The target is a ribosomal protein eL8/eL30/eS12/Gadd45 domain-containing protein from Lactobacillales.

Target sequence: MEQSKKQLNLLGIATRARKLISGEELTIKAIQRHEAKLVIVATDCSDNTKEKLLNKCTYYKVPFDSSFTSDEISIAIGKSRSICAFTEKGFADSYLKLKGTNNMR

Starting nanobody (VHH), numbered sequentially along the chain: EVQLVESGGGVVQPGGSLRLSCAASKFSFSNVWMSWVRQAPGKGPEWVSRISLSEGTTYYADSVKGRFTISRDNSKNTLYLQMNSLRPEDTALYYCARWNPILGEYDSSSQGTLVTVSS

Predicted structure:
């Protein structure tokens, strides 16, 4: 639980530092341009949307995580979004470190 | 810890059918790609099939297209492989594997169930 709150806080911090992009189109472009370092897709996105992003991430070898709802992501970054990506490796690595041994719960 | 337990292997004659099951627990089954992999005696692993997050999109190795069908039941956390028109070259240890989208690799697999196709 506390690790999840810290992960959401990182989304907010990265947003304020302009190291997080959000929205489906911008995220896909960032993946293709090798700018995205970790993609976050809301758990309540449609299967089609998740599959599209997962395919792009897999092809371009970008880590993909789906652990939070659209509401949780939106509150953390301060705007209504279901898809975002860290554009700096340091933030992405910190987020993944917090995920720990329970990543795939 | 992640658990994958397969069943359904056995001995069958050429042209026969078998259905393999893979029961998953202790992870969010519906949010990961799942695959079947086989390993024939004395050979390396060969990817057989993959299924998307739901029952939507499936992929198959050319050697099994038209004969094998992968499916999943997310309400039962179970992955399936229906194998029809079996051939002696399908003889192998079959196991299921979970794709880890953070690592970009398979990070968990079952121990495997033996399928023997012989006349």

All structures and binding outcomes described here are computational predictions, not measurements.

## Candidate 1: F27V+R98F

With F27V+R98F, predicted binding is far weaker than for the starting design, which remains the baseline. Neither F27 nor R98 of the binder touches the target consistently, yet the mutant cannot be placed with confidence. The pair may support the binding loops, but their effects cannot be separated.

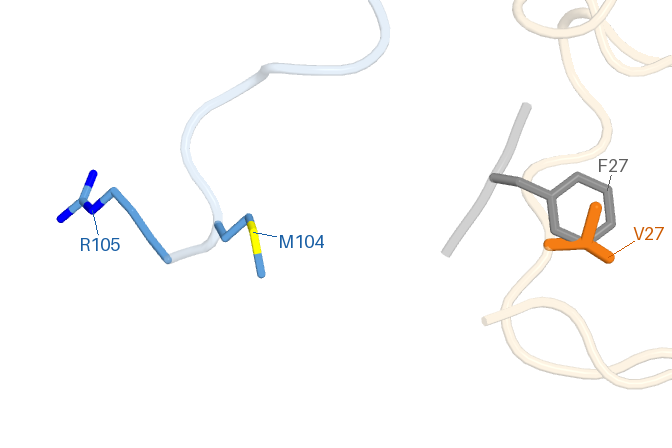
F27V is shown near target M104 and R105, with the old side chain gray, the new one orange and target residues blue. Throughout, dashed lines are the polar contacts of just the one model drawn; only those that persist from model to model count as bonds in the text.

## Candidate 2: G104L

G104L ranks higher and becomes the baseline. The glycine has no lasting contact, whereas leucine lies against K61 and V62 in a target loop. The gain probably comes from burying nonpolar surface, which both valine and the aliphatic stem of lysine can offer.

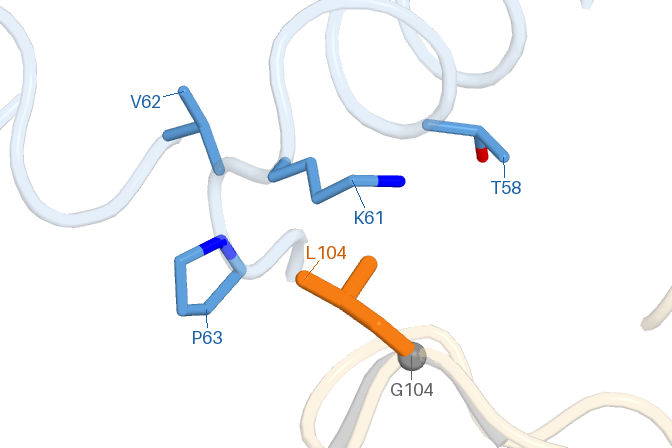
G104L is shown with target T58, K61, V62 and P63.

## Candidate 3: P101R

P101R ranks far lower than the baseline. The binder's proline rests against target F64, and their backbones share a hydrogen bond. With arginine, no reliable complex emerges, perhaps because a long, charged side chain cannot fit where the chains approach so closely.

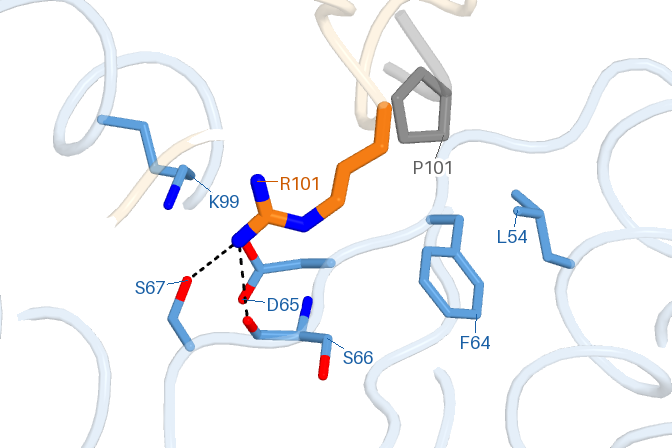
P101R is shown with target L54, F64, D65, S66 and S67.

## Candidate 4: L53Y

L53Y makes predicted binding much weaker. Binder L53 sits on a target helix, touching K50 and hydrogen-bonding through its backbone to E51. The mutant's placement is uncertain, and a rigid aromatic ring may be hard to accommodate while keeping that bond.

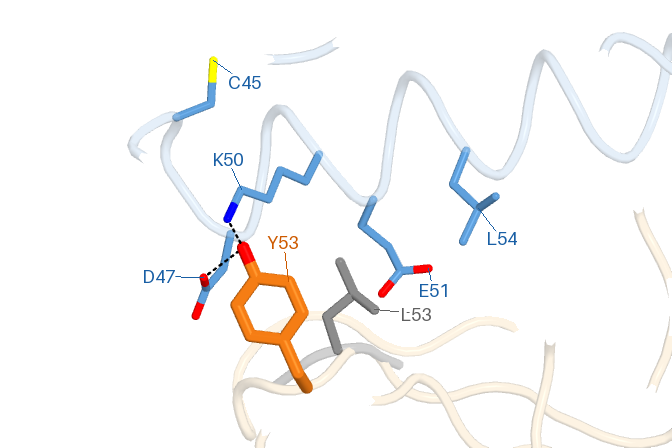
L53Y is shown with target C45, D47, K50, E51 and L54.

## Candidate 5: D107E

D107E ranks far lower. Binder D107 has no persistent partner on the target, and glutamate adds only a methylene, yet the model no longer settles on a binding mode. The contacts do not explain this result.

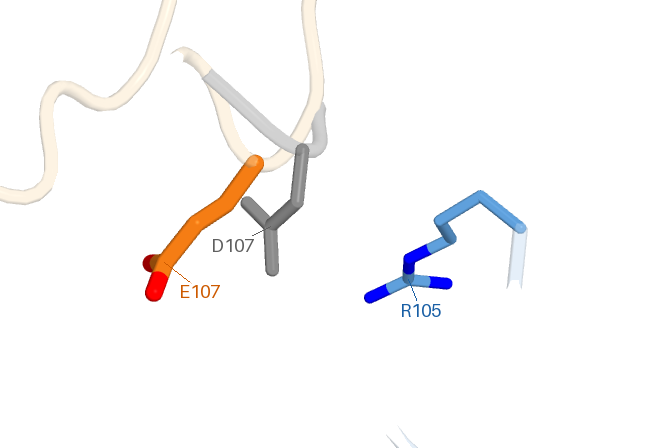
D107E is overlaid on the baseline's pose, near target R105.

## Candidate 6: P101N

P101N leaves predicted binding essentially unchanged, and the baseline keeps proline. Asparagine preserves both the backbone hydrogen bond and the packing with target F64, and also touches target L54. The proline ring therefore seems dispensable if another compact residue can hold the backbone in place.

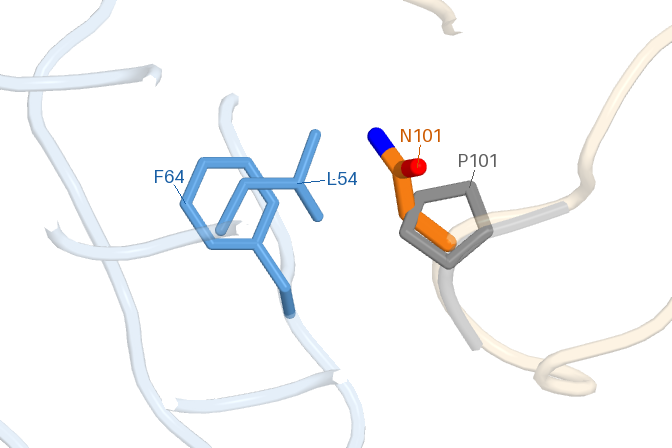
P101N is shown with target L54 and F64.

## Candidate 7: P101M

For P101M, predicted binding is far weaker. Proline's close fit against target F64 gives way to an uncertain complex. Hydrophobicity alone appears insufficient, and methionine, like arginine, may simply be too long for this position.

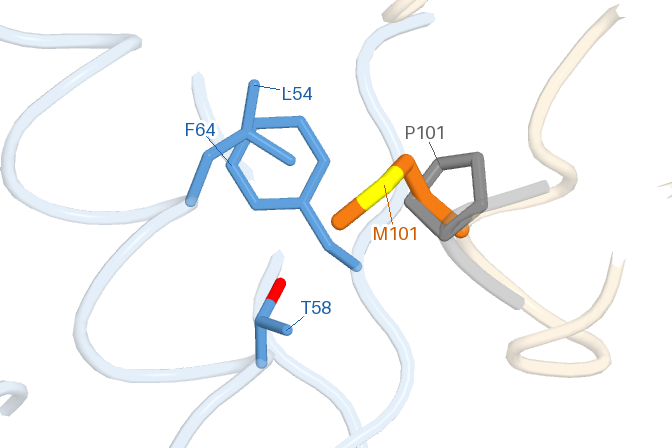
P101M is shown with target L54, T58 and F64.

## Candidate 8: N31W+P101V

N31W+P101V ranks much lower, with no dependable placement. Tryptophan removes the binder amide that hydrogen-bonds to target K50, while β-branched valine could disturb the backbone pairing with target F64. Either mutation, or both, could be responsible.

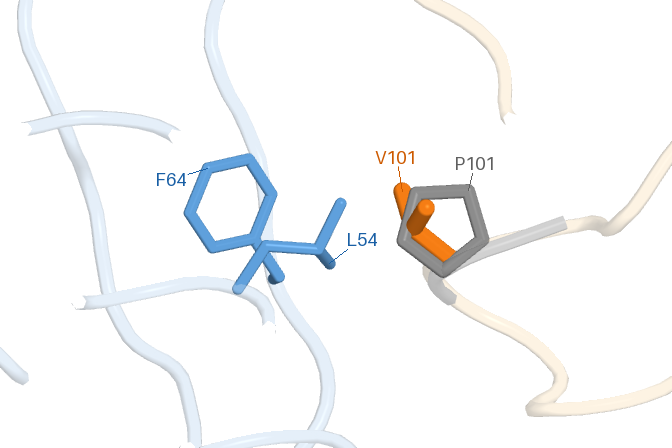
P101V is shown with target L54 and F64.

## Candidate 9: L104G+D107H

Predicted binding is far weaker with L104G+D107H, and the complex is poorly defined. Glycine gives up the leucine's contacts with target K61 and V62. Since the starting design also has G104 and trails the baseline by less, replacing binder D107 probably adds a cost, despite its lack of regular target contact.

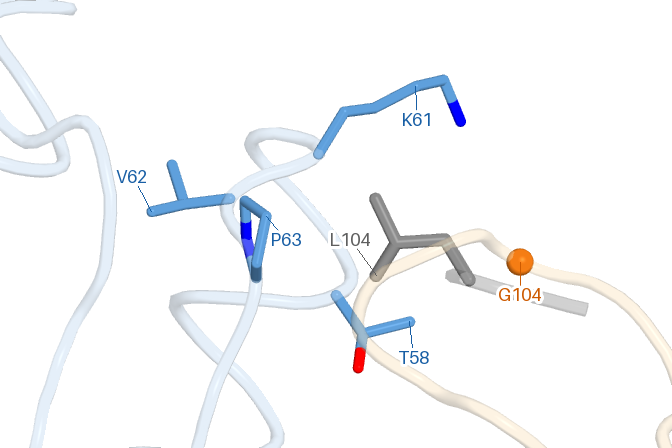
L104G is overlaid on the baseline's pose, with target T58, K61, V62 and P63.

## Candidate 10: P101Q+L103G

P101Q+L103G ranks far lower. In the baseline, binder P101 pairs with target F64 while binder L103 has no stable contact, and the mutant finds no convincing orientation. A longer side chain at 101 or a more flexible loop could explain this, but neither is tested alone.

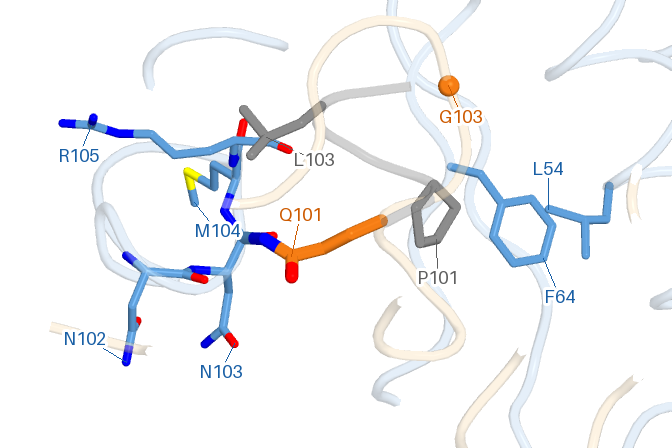
P101Q+L103G is shown with target L54, F64, N102, N103, M104 and R105.

## Candidate 11: W33Y+P101Q

W33Y+P101Q gives much weaker predicted binding. Binder W33 spreads across E51, L54, N55 and T58 on the target helix and hydrogen-bonds to E51. With both this residue and the partner of target F64 altered, the binder cannot be positioned reliably, and the loss cannot be assigned to either mutation.

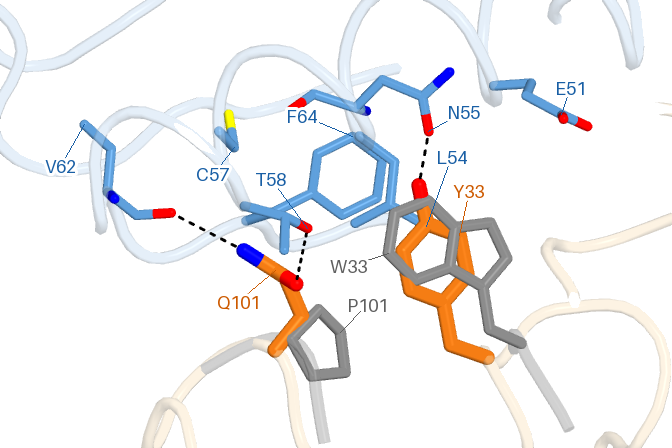
W33Y+P101Q is shown with target E51, L54, N55, C57, T58, V62 and F64.

## Candidate 12: S52G+I102N

With S52G+I102N, predicted binding is stronger, and both mutations enter the baseline. Binder N102 retains the isoleucine's contacts with target L96 and K99. It also hydrogen-bonds to target D65 and, through both main chain and side chain, to the backbone of target F64. An amide suits an exposed stretch of backbone because it can both donate and accept hydrogen bonds.

Binder G52 only grazes target E51, where serine rested, and binder T57 now lies against that glutamate. Binder W99 largely loses its contact with target T58. The new hydrogen bonds are a plausible source of the gain, but the glycine may contribute too.

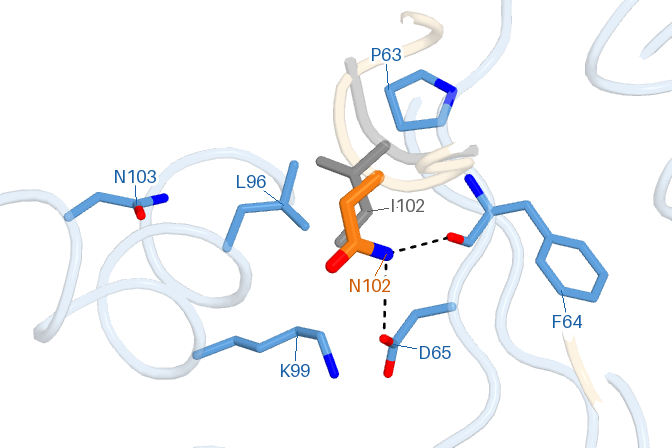
I102N is shown with target P63, F64, D65, L96, K99 and N103.

## Candidate 13: L53Y+W99H

L53Y+W99H ranks far lower than the new baseline and yields no trustworthy complex. Binder L53 engages target K50 and E51, whereas binder W99 only brushes target T58. L53Y was already costly alone and may account for the drop, leaving the effect of histidine unknown.

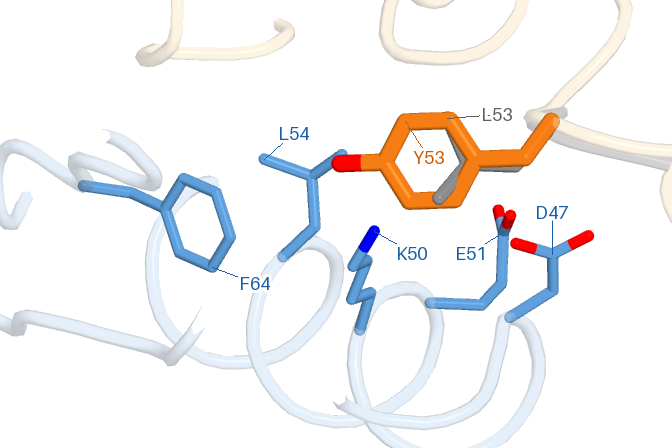
L53Y is overlaid on the baseline's pose, with target D47, K50, E51, L54 and F64.

## Candidate 14: L53N

Predicted binding is much weaker for L53N. Asparagine could in principle keep leucine's backbone hydrogen bond to target E51, but the binding mode becomes uncertain. As the residues are similar in size, the nonpolar contact with target K50 probably matters.

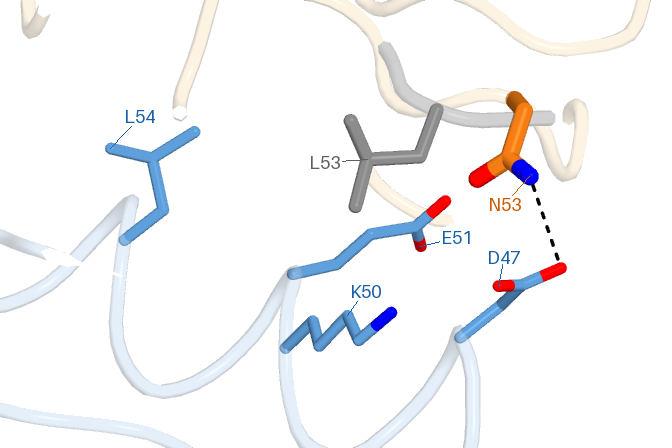
L53N is shown with target D47, K50, E51 and L54.

## Candidate 15: G52Y+N102I

G52Y+N102I ranks far lower, with no clear binding orientation. Isoleucine cannot make asparagine's side-chain hydrogen bonds to target F64 and D65, and tyrosine adds bulk where glycine just reaches target E51. Earlier baselines tolerate I102, so crowding at binder position 52 is a likely contributor.

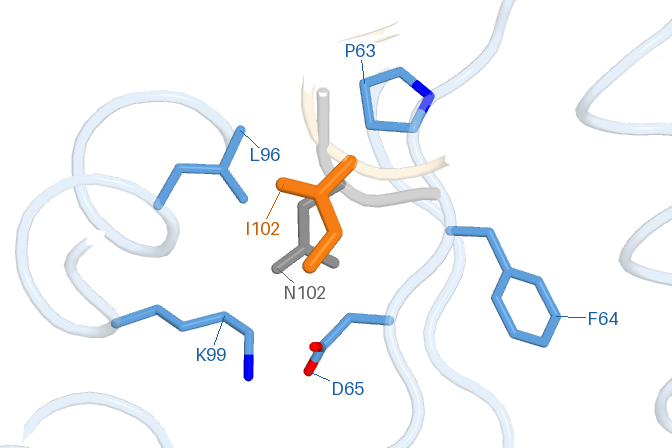
N102I is shown with target P63, F64, D65, L96 and K99.

## Candidate 16: P101G

P101G makes predicted binding far weaker. In this baseline, proline touches target L54 as well as F64 and keeps its backbone bond to F64. The glycine variant has no well-defined placement, possibly because it both sheds that packing and loosens the loop.

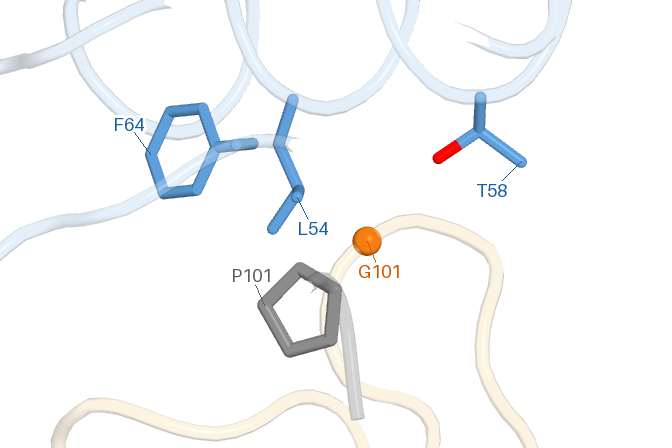
P101G is overlaid on the baseline's pose, with target L54, T58 and F64.

## Candidate 17: V32Y

V32Y ranks higher and is carried forward. Valine makes no sustained contact, but tyrosine lies against M104 in the target's C-terminal tail and hydrogen-bonds to its backbone. Other hydrogen bonds appear as well, from binder S28 and N31 to the backbone of target R105, and from binder R98 to target N103. With a ring to meet the methionine and a hydroxyl for polar contact, tyrosine may help settle the tail onto the binder.

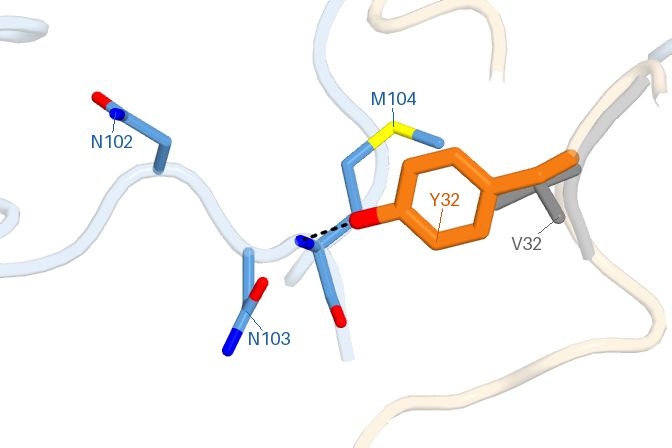
V32Y is shown with target N102, N103 and M104.

## Candidate 18: W33Y+L53F

With W33Y+L53F, predicted binding is much weaker than for the baseline. Binder Y33 still touches target E51 and L54 and hydrogen-bonds to N55, but lacks tryptophan's bond to E51 and contact with T58. Binder F53 keeps the target K50 contact and the backbone bond to E51, while its packing shifts from L54 to E51.

Binder T57 gains a hydrogen bond to target E51, but those from binder N31 to target K50 and from binder N100 to the backbone of target N102 disappear. This candidate alone cannot apportion the loss.

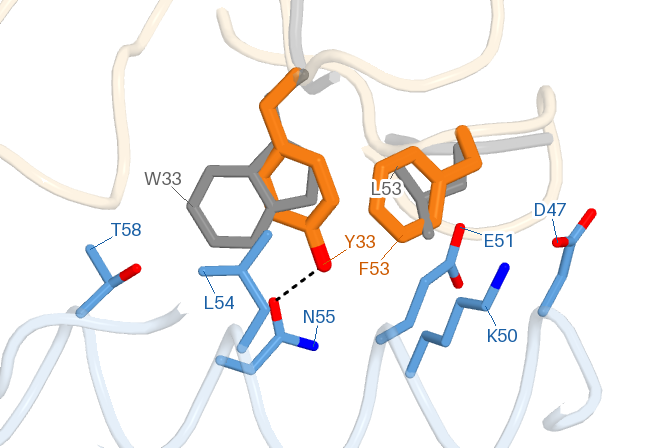
W33Y+L53F is shown with target D47, K50, E51, L54, N55 and T58.

## Candidate 19: W33Y

W33Y alone ranks far lower. Tyrosine touches target L54 and hydrogen-bonds to N55, including its backbone, but gives up tryptophan's bond to E51 and its packing across E51, N55 and T58. Target E51 instead gains a contact with binder L53 and a hydrogen bond from binder T57. These apparently cannot replace the broad indole surface, and W33Y could suffice to explain the drops in candidates 11 and 18.

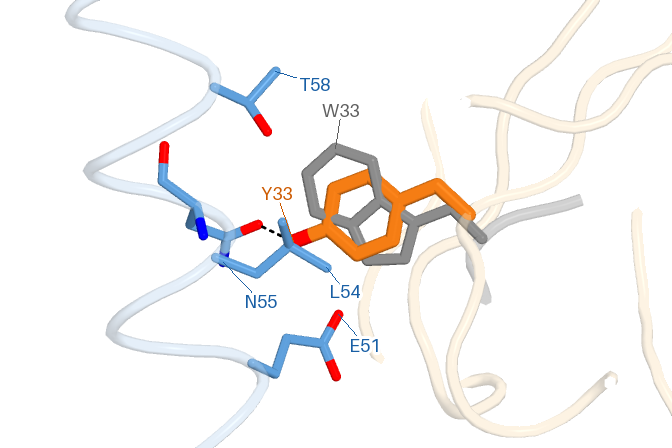
W33Y is shown with target E51, L54, N55 and T58.

## The final design and the target's preferences

Candidate 17 is the best overall. It carries V32Y+S52G+I102N+G104L, and its predicted binding is far stronger than the starting design's, with a confidently modelled interface.

Final sequence: EVQLVESGGGVVQPGGSLRLSCAASKFSFSNYWMSWVRQAPGKGPEWVSRIGLSEGTTYYADSVKGRFTISRDNSKNTLYLQMNSLRPEDTALYYCARWNPNLLEYDSSSQGTLVTVSS

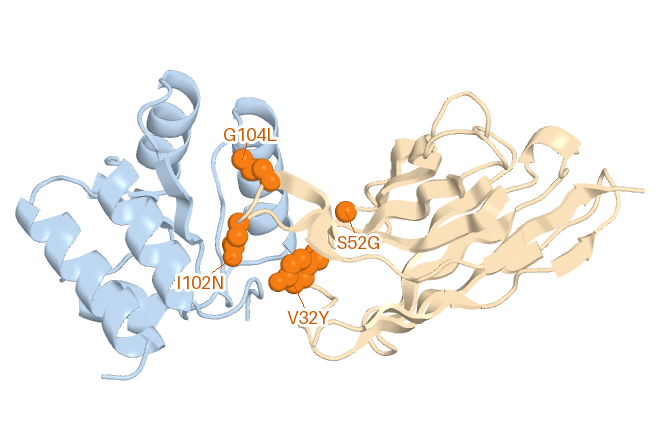
The whole final complex is shown with the target pale blue, the binder pale orange and the side chains that differ from the start as orange spheres.

Against the target helix spanning K50 to T58, the predictions favor a broad tryptophan at binder position 33 and an aliphatic leucine at 53, with binder N31 hydrogen-bonding to target K50. Binder position 52 appears best kept small.

Along the target loop from K61 to D65, they favor backbone pairing with F64. This is supported by a compact proline or asparagine at binder position 101 and a hydrogen-bonding asparagine at 102, although the latter's gain is seen only together with S52G. Leucine at binder position 104 adds nonpolar cover over target K61, V62 and P63. At the target's tail, the preference is for tyrosine at binder position 32 against target M104, accompanied by hydrogen bonds from binder S28, N31, R98 and N100.

In the binder, the predictions argue against tyrosine at 33, tyrosine or asparagine at 53, and long side chains or glycine at 101. They also favor keeping D107 and the F27 and R98 pair, since a residue with no apparent target contact is not necessarily free to change.